# Mutating a nanobody against a HicA family toxin

The starting design is a 126-residue nanobody directed at an addiction module toxin of the HicA family from Cyanophyceae. All structures and binding effects here, however plausible, are computed rather than measured.

Target, possibly a single domain: MSRTITFAELEKLLLKLGFTALPTTGNHQVFKHQGSGALVVLPDYLKQAWVDTTHLVAVRRILLEYELLKEESFDLFFAKIPS

Starting binder, numbered sequentially: EVQLVESGGGLVQPGGSLRLSCAASGRTSSIDIMAWYRQAPGKGRELVAGIGFEDLLRYADSVKGRFTISRDNAKNTLYLQMNSLRPEDTAVYYCVALVIEAGGRSSTSDSIKLYWGQGTLVTVSS

A model of the two together, with the target as the first chain:
């Protein structure tokens, strides 16, 4: 079972990196990093729900693409995420 | 501005136990995540165990059930209890601390800082 991070943990990481949650009218959450323009879009997870691997792959790619995380730091949060 | 010093490594027989310690000093209140990594000869560093946000504990599959990570916040010390040691656990074990600087608007490495200890050698051999 590849449980890596809950939504509460992922949200705290994004906020600490400088993302802000944007208001939405749908059943999803949007986070924007104002300095870089990066956007992270996630379903409406409950705080203690495990984040699906597909979403973690997308978040990893966004954070690396916008240089908001180094690859070595990513393993501390997202160990064993498939490419 | 965080310093980490590991101790507790040594030579132990298979099946034995060791407890590693990592003393943190400096700006320890800013530490967001602490973890143990290890590096076996000829291999890259791998995560062994970590304490993340909300005190979520993580373990590599190879150590689950045998290793226990813990932290004493009063002493700013991270521990790794290693039981049922195997020859493949032989490695230099490193303590690492991660600090996320609040309000970072840059994509530079200054938004996330990693501090590494010098490592402590664990040898599991008969």
């Amino acid at each position: 079972m590849s449980r890596t991070i809950t939504f509460a943990e992922l949200e705290k990481l994004l906020l600490k990196l400088g993302f802000t949650a944007l208001p939405t009218t749908g059943n999803h959450q949007v986070f924007k990093h104002q300095g870089s323009g990066a956007l992270v879009v996630l379903p409406d997870y409950l705080k203690q729900a495990w984040v699906d691997t597909t979403h973690l792959v997308a978040v990893r790619r966004i954070l690396l693409e916008y240089e908001l995380l180094k690859e070595e730091s990513f393993d501390l949060f997202f160990a064993k995420i498939p490419s | 501005e965080v310093q980490l010093v590991e101790s507790g490594g040594g030579l132990v027989q298979p099946g034995g136990s060791l407890r590693l310690s990592c003393a943190a000093s400096g700006r320890t209140s800013s530490i967001d995540i602490m973890a143990w990594y290890r590096q076996a000869p000829g291999k890259g560093r791998e995560l062994v165990a970590g304490i993340g946000f909300e005190d979520l504990l993580r373990y590599a599959d190879s150590v689950k059930g045998r290793f226990t990570i813990s932290r004493d916040n009063a002493k700013n010390t991270l521990y790794l209890q290693m039981n049922s040691l195997r020859p493949e656990d032989t490695a230099v074990y490193y303590c690492v601390a991660l600090v996320i600087e609040a309000g970072g608007r840059s994509s530079t490495s200054d938004s996330i800082k990693l501090y590494w200890g010098q490592g402590t050698l664990v040898t599991v051999s008969s």

The binder's Ile33, Tyr37 and Leu98 gather around a hydrophobic patch formed by target Leu76 and Phe77. From CDR2, Phe53 rests against target Glu9, Lys12, Leu13 and Phe77, while CDR3 reaches across to target Leu17 and Leu69. Binder Asp32, Glu54 and Asp61 form salt bridges with target Lys16, Lys12 and Lys80, respectively.

Every mutation is made in the binder, on the best design so far, called the working design.

## Phe53Pro

Problem: How does Phe53Pro stack up against the working design on predicted binding?

Solution: Behind it. Phe53 lays its ring against a target helix, whereas the proline variant cannot be placed reliably. Proline probably supplies too little packing surface and may also distort CDR2.

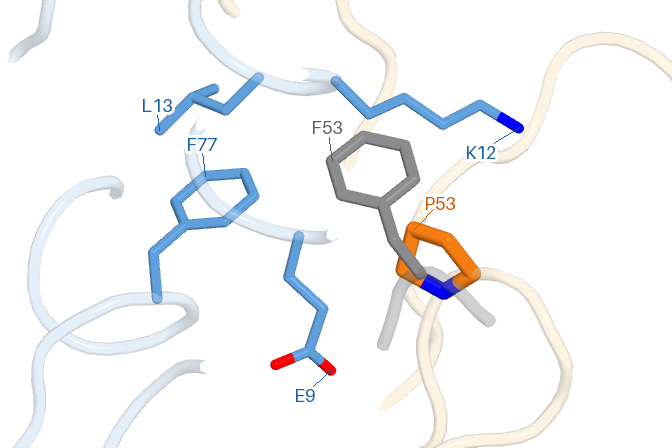
Phe53Pro is overlaid on the earlier pose, with the old side chain gray, the new one orange, and target Glu9, Lys12, Leu13 and Phe77 blue. The close-ups each come from a single predicted structure, whose polar contacts are dashed; only those that persist from model to model count as bonds in the text.

## Leu98Tyr/Ile100Asp

Problem: Does Leu98Tyr/Ile100Asp compromise predicted binding?

Solution: Yes, severely. In CDR3, Leu98 sits against target Leu76 and Phe77, and Ile100 against target Lys16. The variant has no trustworthy pose. Tyrosine may crowd the patch, or aspartate may sacrifice useful nonpolar contact.

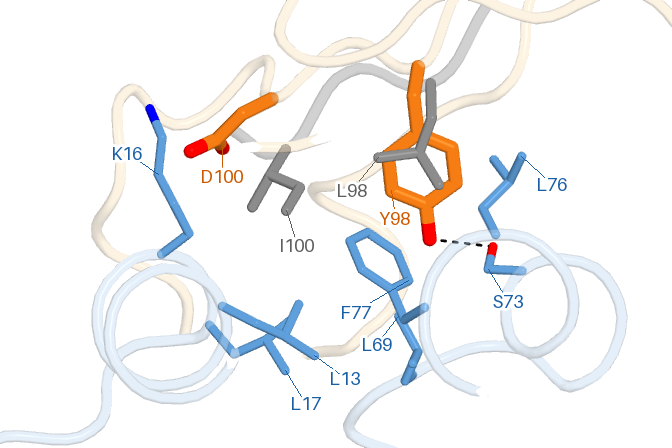
Leu98Tyr/Ile100Asp is shown near target Lys16, Leu76 and Phe77.

## Asp32Trp/Val96Tyr

Problem: Is the nanobody predicted to bind better with Asp32Trp/Val96Tyr?

Solution: No, far worse, and its placement is uncertain. Tryptophan cannot replace the salt bridge from CDR1 to target Lys16. Binder Val96 has no stable target contact, though a bulky tyrosine there could add crowding.

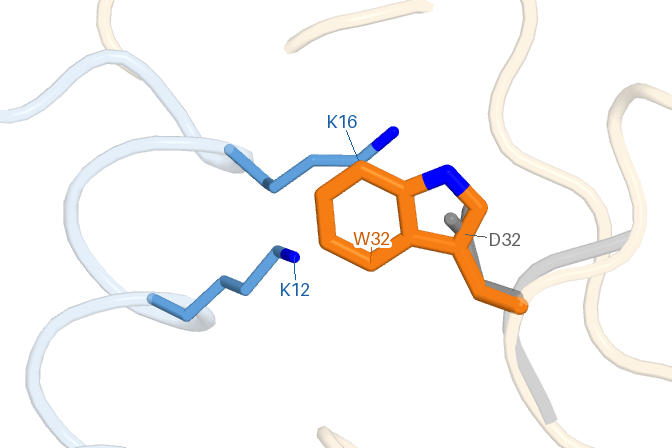
Asp32Trp is overlaid on the earlier pose beside target Lys12 and Lys16.

## Ser106Asn/Ser107Tyr

Problem: What binding outcome is expected from Ser106Asn/Ser107Tyr?

Solution: Likely comparable to the working design. Both CDR3 serines only graze the target loop around Leu68. Afterwards, asparagine brushes target Gly35, and tyrosine brushes target His33 and Leu68, so little seems gained or lost.

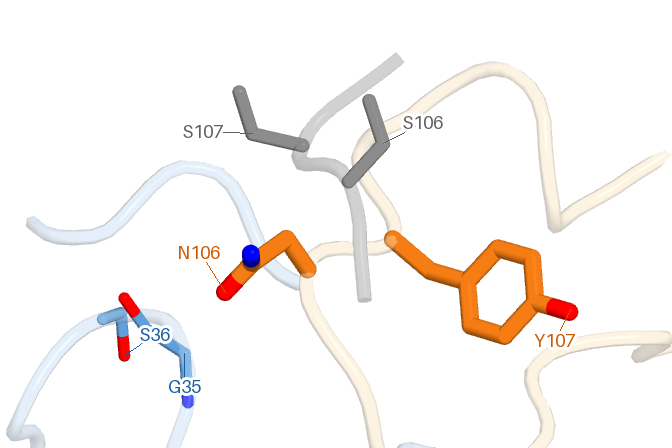
Ser106Asn/Ser107Tyr appears near target Gly35 and Ser36, with the old binder overlaid on the new pose.

## Gly104Asn

Problem: Where does Gly104Asn stand against the working design on modelled binding?

Solution: Roughly level, so it is not kept. This CDR3 position trades faint contact with target Leu17, Gly18 and His33 for faint contact with target Gly35. Contacts gained elsewhere, including binder Thr108 against target Leu68, bring no clear benefit.

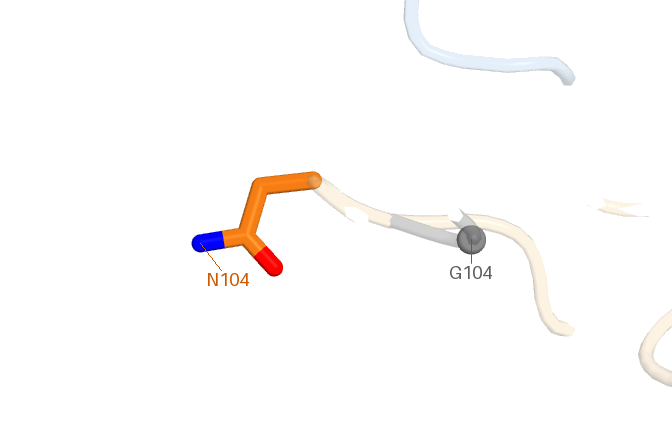
Gly104Asn is shown with the old binder overlaid on the new pose and no target residue close enough to draw.

## Asp32Asn

Problem: Is Asp32Asn expected to compromise binding?

Solution: Yes. Asparagine is about the size of aspartate but lacks the charge that pairs with target Lys16. No dependable pose emerges, but so small a change suggests that the charge itself matters.

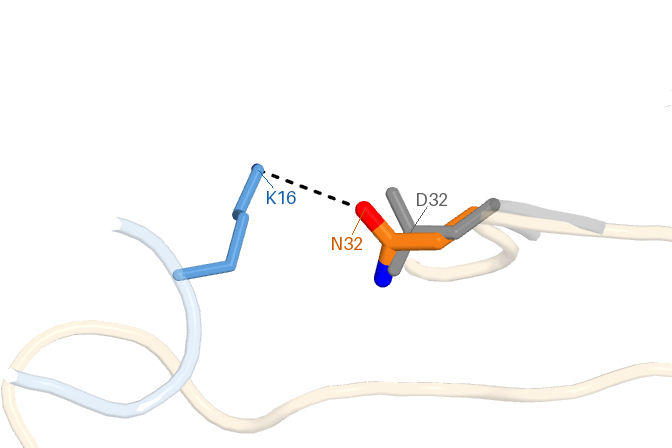
Asp32Asn is shown beside target Lys16.

## Ser106Met/Ser109Ala

Problem: Does predicted binding improve with Ser106Met/Ser109Ala?

Solution: Yes, and this becomes the working design. Binder Ala109 keeps serine's contact with target Lys70, adds packing against target Leu69, and forms a backbone-to-backbone hydrogen bond with target Glu67. Binder Ser107 also gains hydrogen bonds to target Leu17 and His33. The methionine makes no lasting contact where serine grazed target Leu68, so alanine looks the likelier contributor, though neither is tested alone.

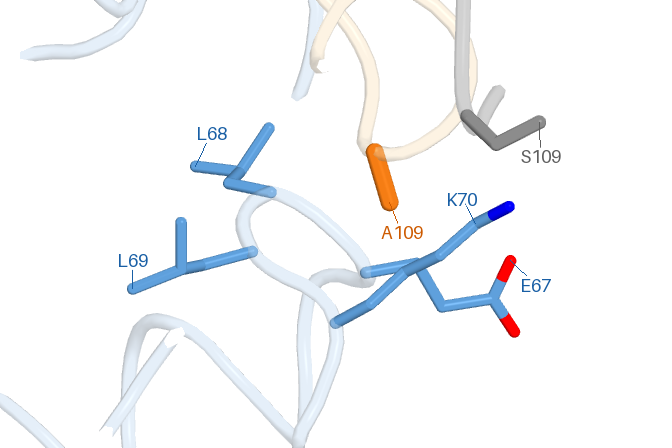
Ser109Ala is shown with target Glu67, Leu68, Leu69 and Lys70.

## Arg58Met/Thr108Arg

Problem: What is the expected effect of Arg58Met/Thr108Arg on binding?

Solution: It is likely impaired. In CDR2, Arg58 hydrogen-bonds to the backbone of target Thr4, Leu76 and Phe77. Methionine merely leans on target Leu76, and the lost bonds plausibly explain the decline. Binder position 108 only skims target Glu67 with either residue.

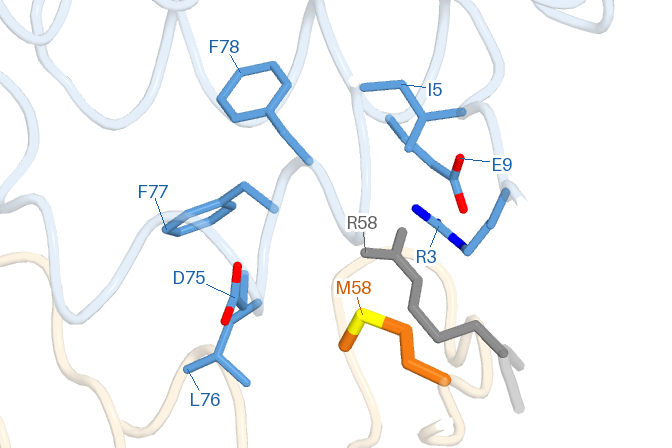
Arg58Met is shown near target Ile5, Leu76 and Phe77.

## Leu56Thr/Leu114Thr

Problem: How does Leu56Thr/Leu114Thr compare with the working design on computed binding?

Solution: It falls behind. Binder Thr56 gains a hydrogen bond to target Glu9 but loses leucine's contact with target Trp50. Binder Thr114 gives up the packing against target Glu72. The new polar bond apparently cannot make up for the lost nonpolar surface.

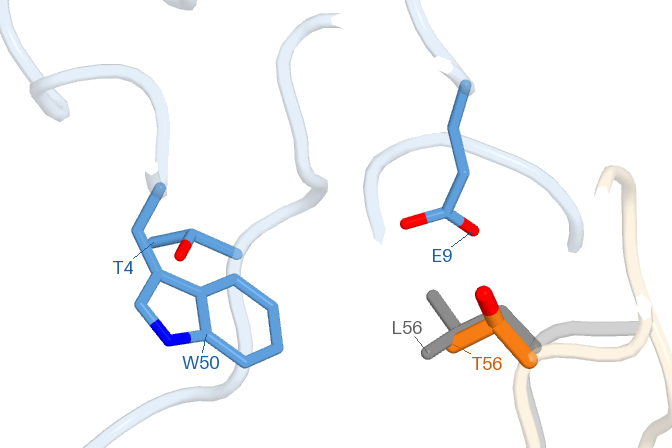
Leu56Thr is shown with target Thr4, Glu9 and Trp50.

## Phe53Arg/Leu114Tyr

Problem: Does Phe53Arg/Leu114Tyr weaken modelled binding?

Solution: Yes, greatly, leaving no reliable pose. Binder Phe53 lies against target Leu13, Lys12 and Lys16, where arginine could meet charge repulsion. Tyrosine may also fit poorly in leucine's place beside target Glu72.

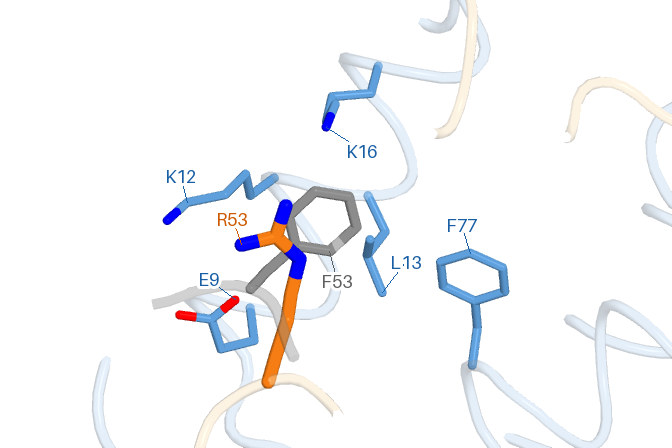
Phe53Arg is shown with target Glu9, Lys12, Leu13, Lys16 and Phe77.

## Asp32Glu

Problem: Is binding predicted to be better with Asp32Glu?

Solution: No, worse. Glutamate keeps the salt bridge to target Lys16 and adds packing against it, while binder Ile100 loses contact with target Leu17. Charge alone seems insufficient, and the longer side chain may shift the neighbouring loops.

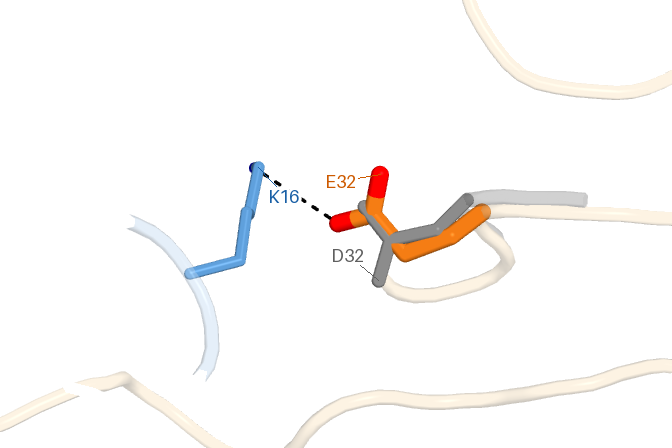
Asp32Glu is shown beside target Lys16.

## Ile112Val

Problem: What should be expected of binding with Ile112Val?

Solution: It is likely improved, and the mutation joins the working design. In CDR3, valine retains isoleucine's contact with target Leu69 but not with target Leu17, and binder Ser107 also stops packing against that leucine. These contacts do not explain the gain.

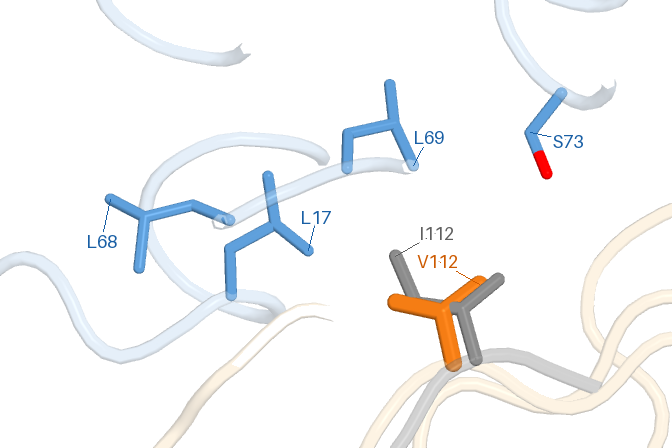
Ile112Val is shown with target Leu17, Leu68, Leu69 and Ser73.

## Ile33Met/Phe53Ile

Problem: How does Ile33Met/Phe53Ile stack up against the working design on predicted binding?

Solution: Far ahead, and both mutations are carried forward. Binder position 33 shifts from target Leu76 and Phe77 to Phe77 and Phe78. Binder Ile53 touches less than phenylalanine does but stays against target Lys12 and Leu13, and both its backbone and that of Glu54 now hydrogen-bond to target Glu9. Binder Ala35 gains contact with target Phe77, and binder Tyr37 bonds to the backbone of target Leu76, which binder Arg58 releases. Flexible methionine and smaller isoleucine may together let the nanobody settle more closely.

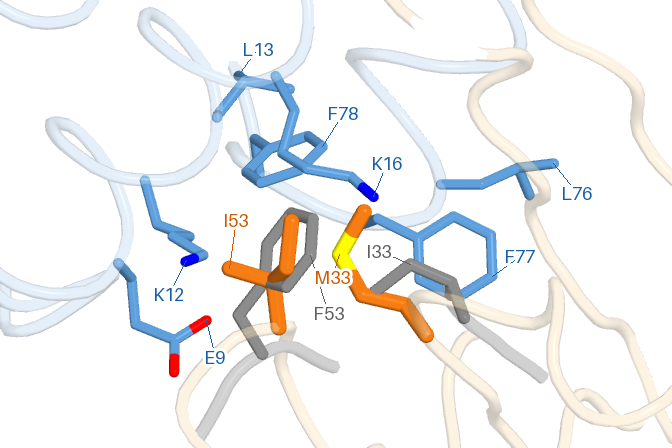
Ile33Met/Phe53Ile is shown near target Glu9, Lys12, Leu13, Phe77 and Phe78.

## Ile53Thr/Leu114Ile

Problem: Does Ile53Thr/Leu114Ile compromise computed binding?

Solution: Yes, badly. Binder Thr53 adds a side-chain hydrogen bond to target Glu9 but gives up packing against target Lys12 and Leu13. Binder Ile114 still meets target Glu72, Ser73 and Leu76 but loses Phe77. Lost hydrophobic contact at either site could be responsible.

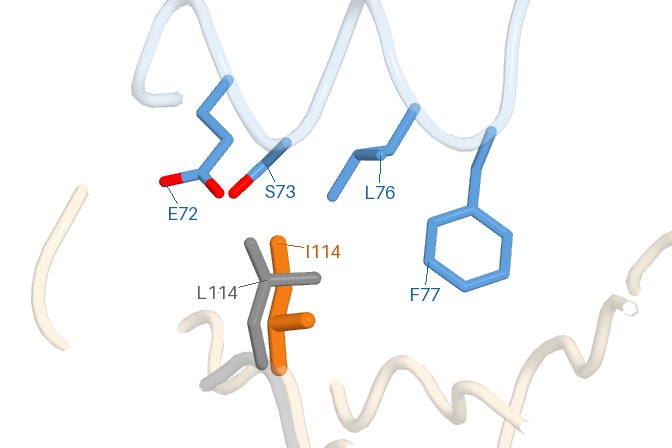
Leu114Ile is shown with target Glu72, Ser73, Leu76 and Phe77.

## Gly103Ser/Arg105Gly

Problem: Is the nanobody expected to bind better with Gly103Ser/Arg105Gly?

Solution: No, about the same, and the working design stands. Binder Ser103 loses glycine's glancing contact with target Lys16. Binder Gly105 makes a backbone hydrogen bond to target His33, which arginine only brushes. This stretch of CDR3 again appears tolerant.

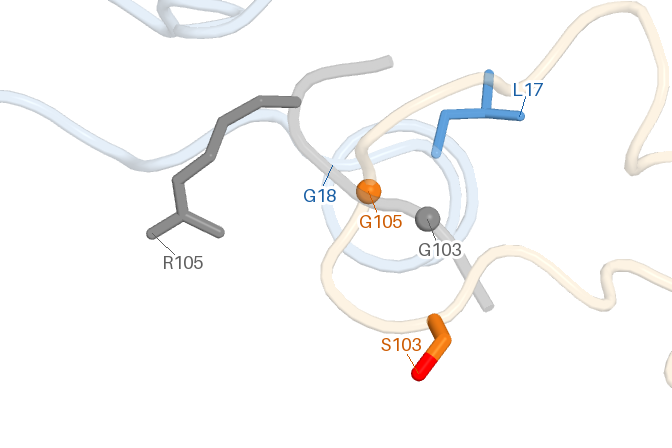
Gly103Ser/Arg105Gly appears near target Leu17 and Gly18, with the old binder overlaid on the new pose.

## Asp32Asn/Leu98Arg

Problem: What binding outcome is predicted for Asp32Asn/Leu98Arg?

Solution: Likely much impaired, with no convincing pose. Asp32Asn, already unfavorable alone, removes the charge facing target Lys16. Binder Leu98 nestles against target Ser73 and Phe77, where burying an arginine probably adds to the cost.

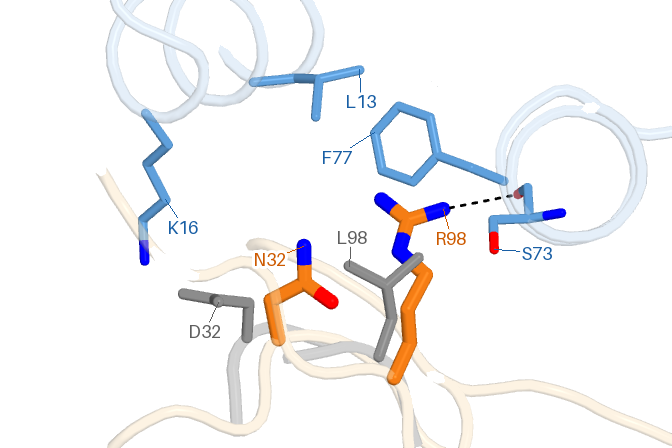
Asp32Asn/Leu98Arg is shown with target Leu13, Lys16, Ser73 and Phe77.

## Ile53Phe/Ser111Asn

Problem: Where does Ile53Phe/Ser111Asn stand against the working design on modelled binding?

Solution: Behind it. The restored ring adds packing against target Glu9 and Lys16, but binder residues 53 to 56 lose their backbone hydrogen bonds to that glutamate. Binder position 111 has no stable target contact before or after, so the likelier cause is the ring holding CDR2 away.

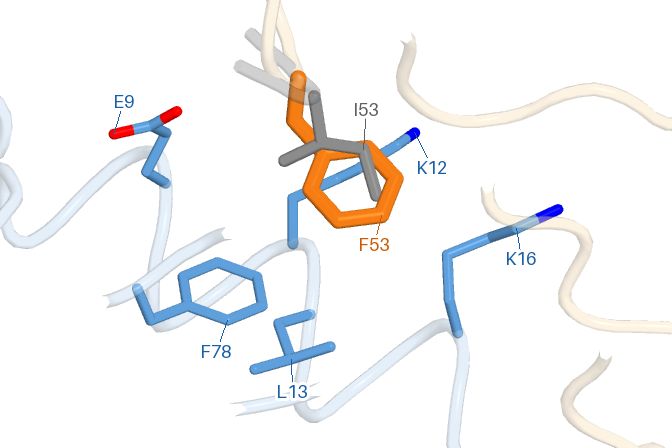
Ile53Phe is shown with target Glu9, Lys12, Leu13, Lys16 and Phe78.

## Ile33Met/Phe53Ile/Ser106Met/Ser109Ala/Ile112Val

The best design overall carries these mutations. It has a confidently modelled interface and is predicted to bind far better than the starting design.

Final binder: EVQLVESGGGLVQPGGSLRLSCAASGRTSSIDMMAWYRQAPGKGRELVAGIGIEDLLRYADSVKGRFTISRDNAKNTLYLQMNSLRPEDTAVYYCVALVIEAGGRMSTADSVKLYWGQGTLVTVSS

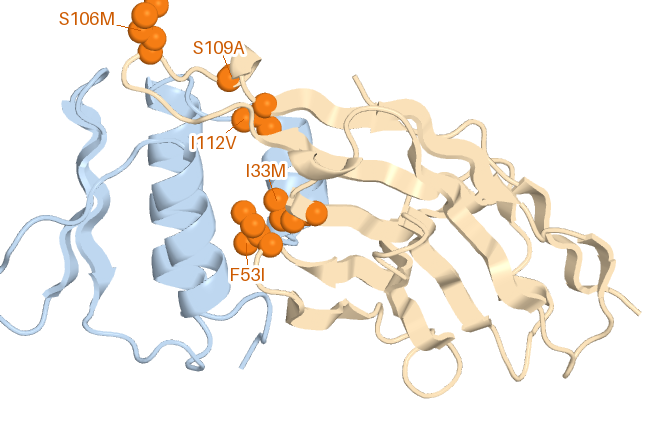
The whole final complex is shown with the target pale blue, the binder pale orange and the mutated side chains as orange spheres.

## What this target wants from a binder

The predictions favor hydrophobic cover for target Leu76, Phe77 and Phe78, supplied by binder Met33, Ala35, Tyr37, Val96, Leu98, Leu114 and Trp116. Leucine is the safest choice at 98 and 114, although their replacements all come paired with other mutations.

In CDR2, they favor a compact nonpolar residue at 53. Isoleucine packs against target Lys12 and Leu13 and appears to leave room for the loop backbone to bond with target Glu9. Binder Leu56 adds packing, and binder Arg58 holds the backbone of target Thr4 and Phe77. In CDR1, Asp32 is preferred opposite target Lys16, apparently for both its charge and its length.

In CDR3, the favored design sets small nonpolar Ala109 and Val112 against target Leu69, while binder Asp110 pairs with target Lys70. Binder positions 103 to 107 tolerate the changes tried.

The predictions argue against neutralizing or lengthening binder Asp32, giving up the hydrogen bonds of Arg58, placing charged or aromatic residues at 98, or putting proline or polar residues at 53. Extra contacts alone are a poor guide, since several designs gain them and still fall behind.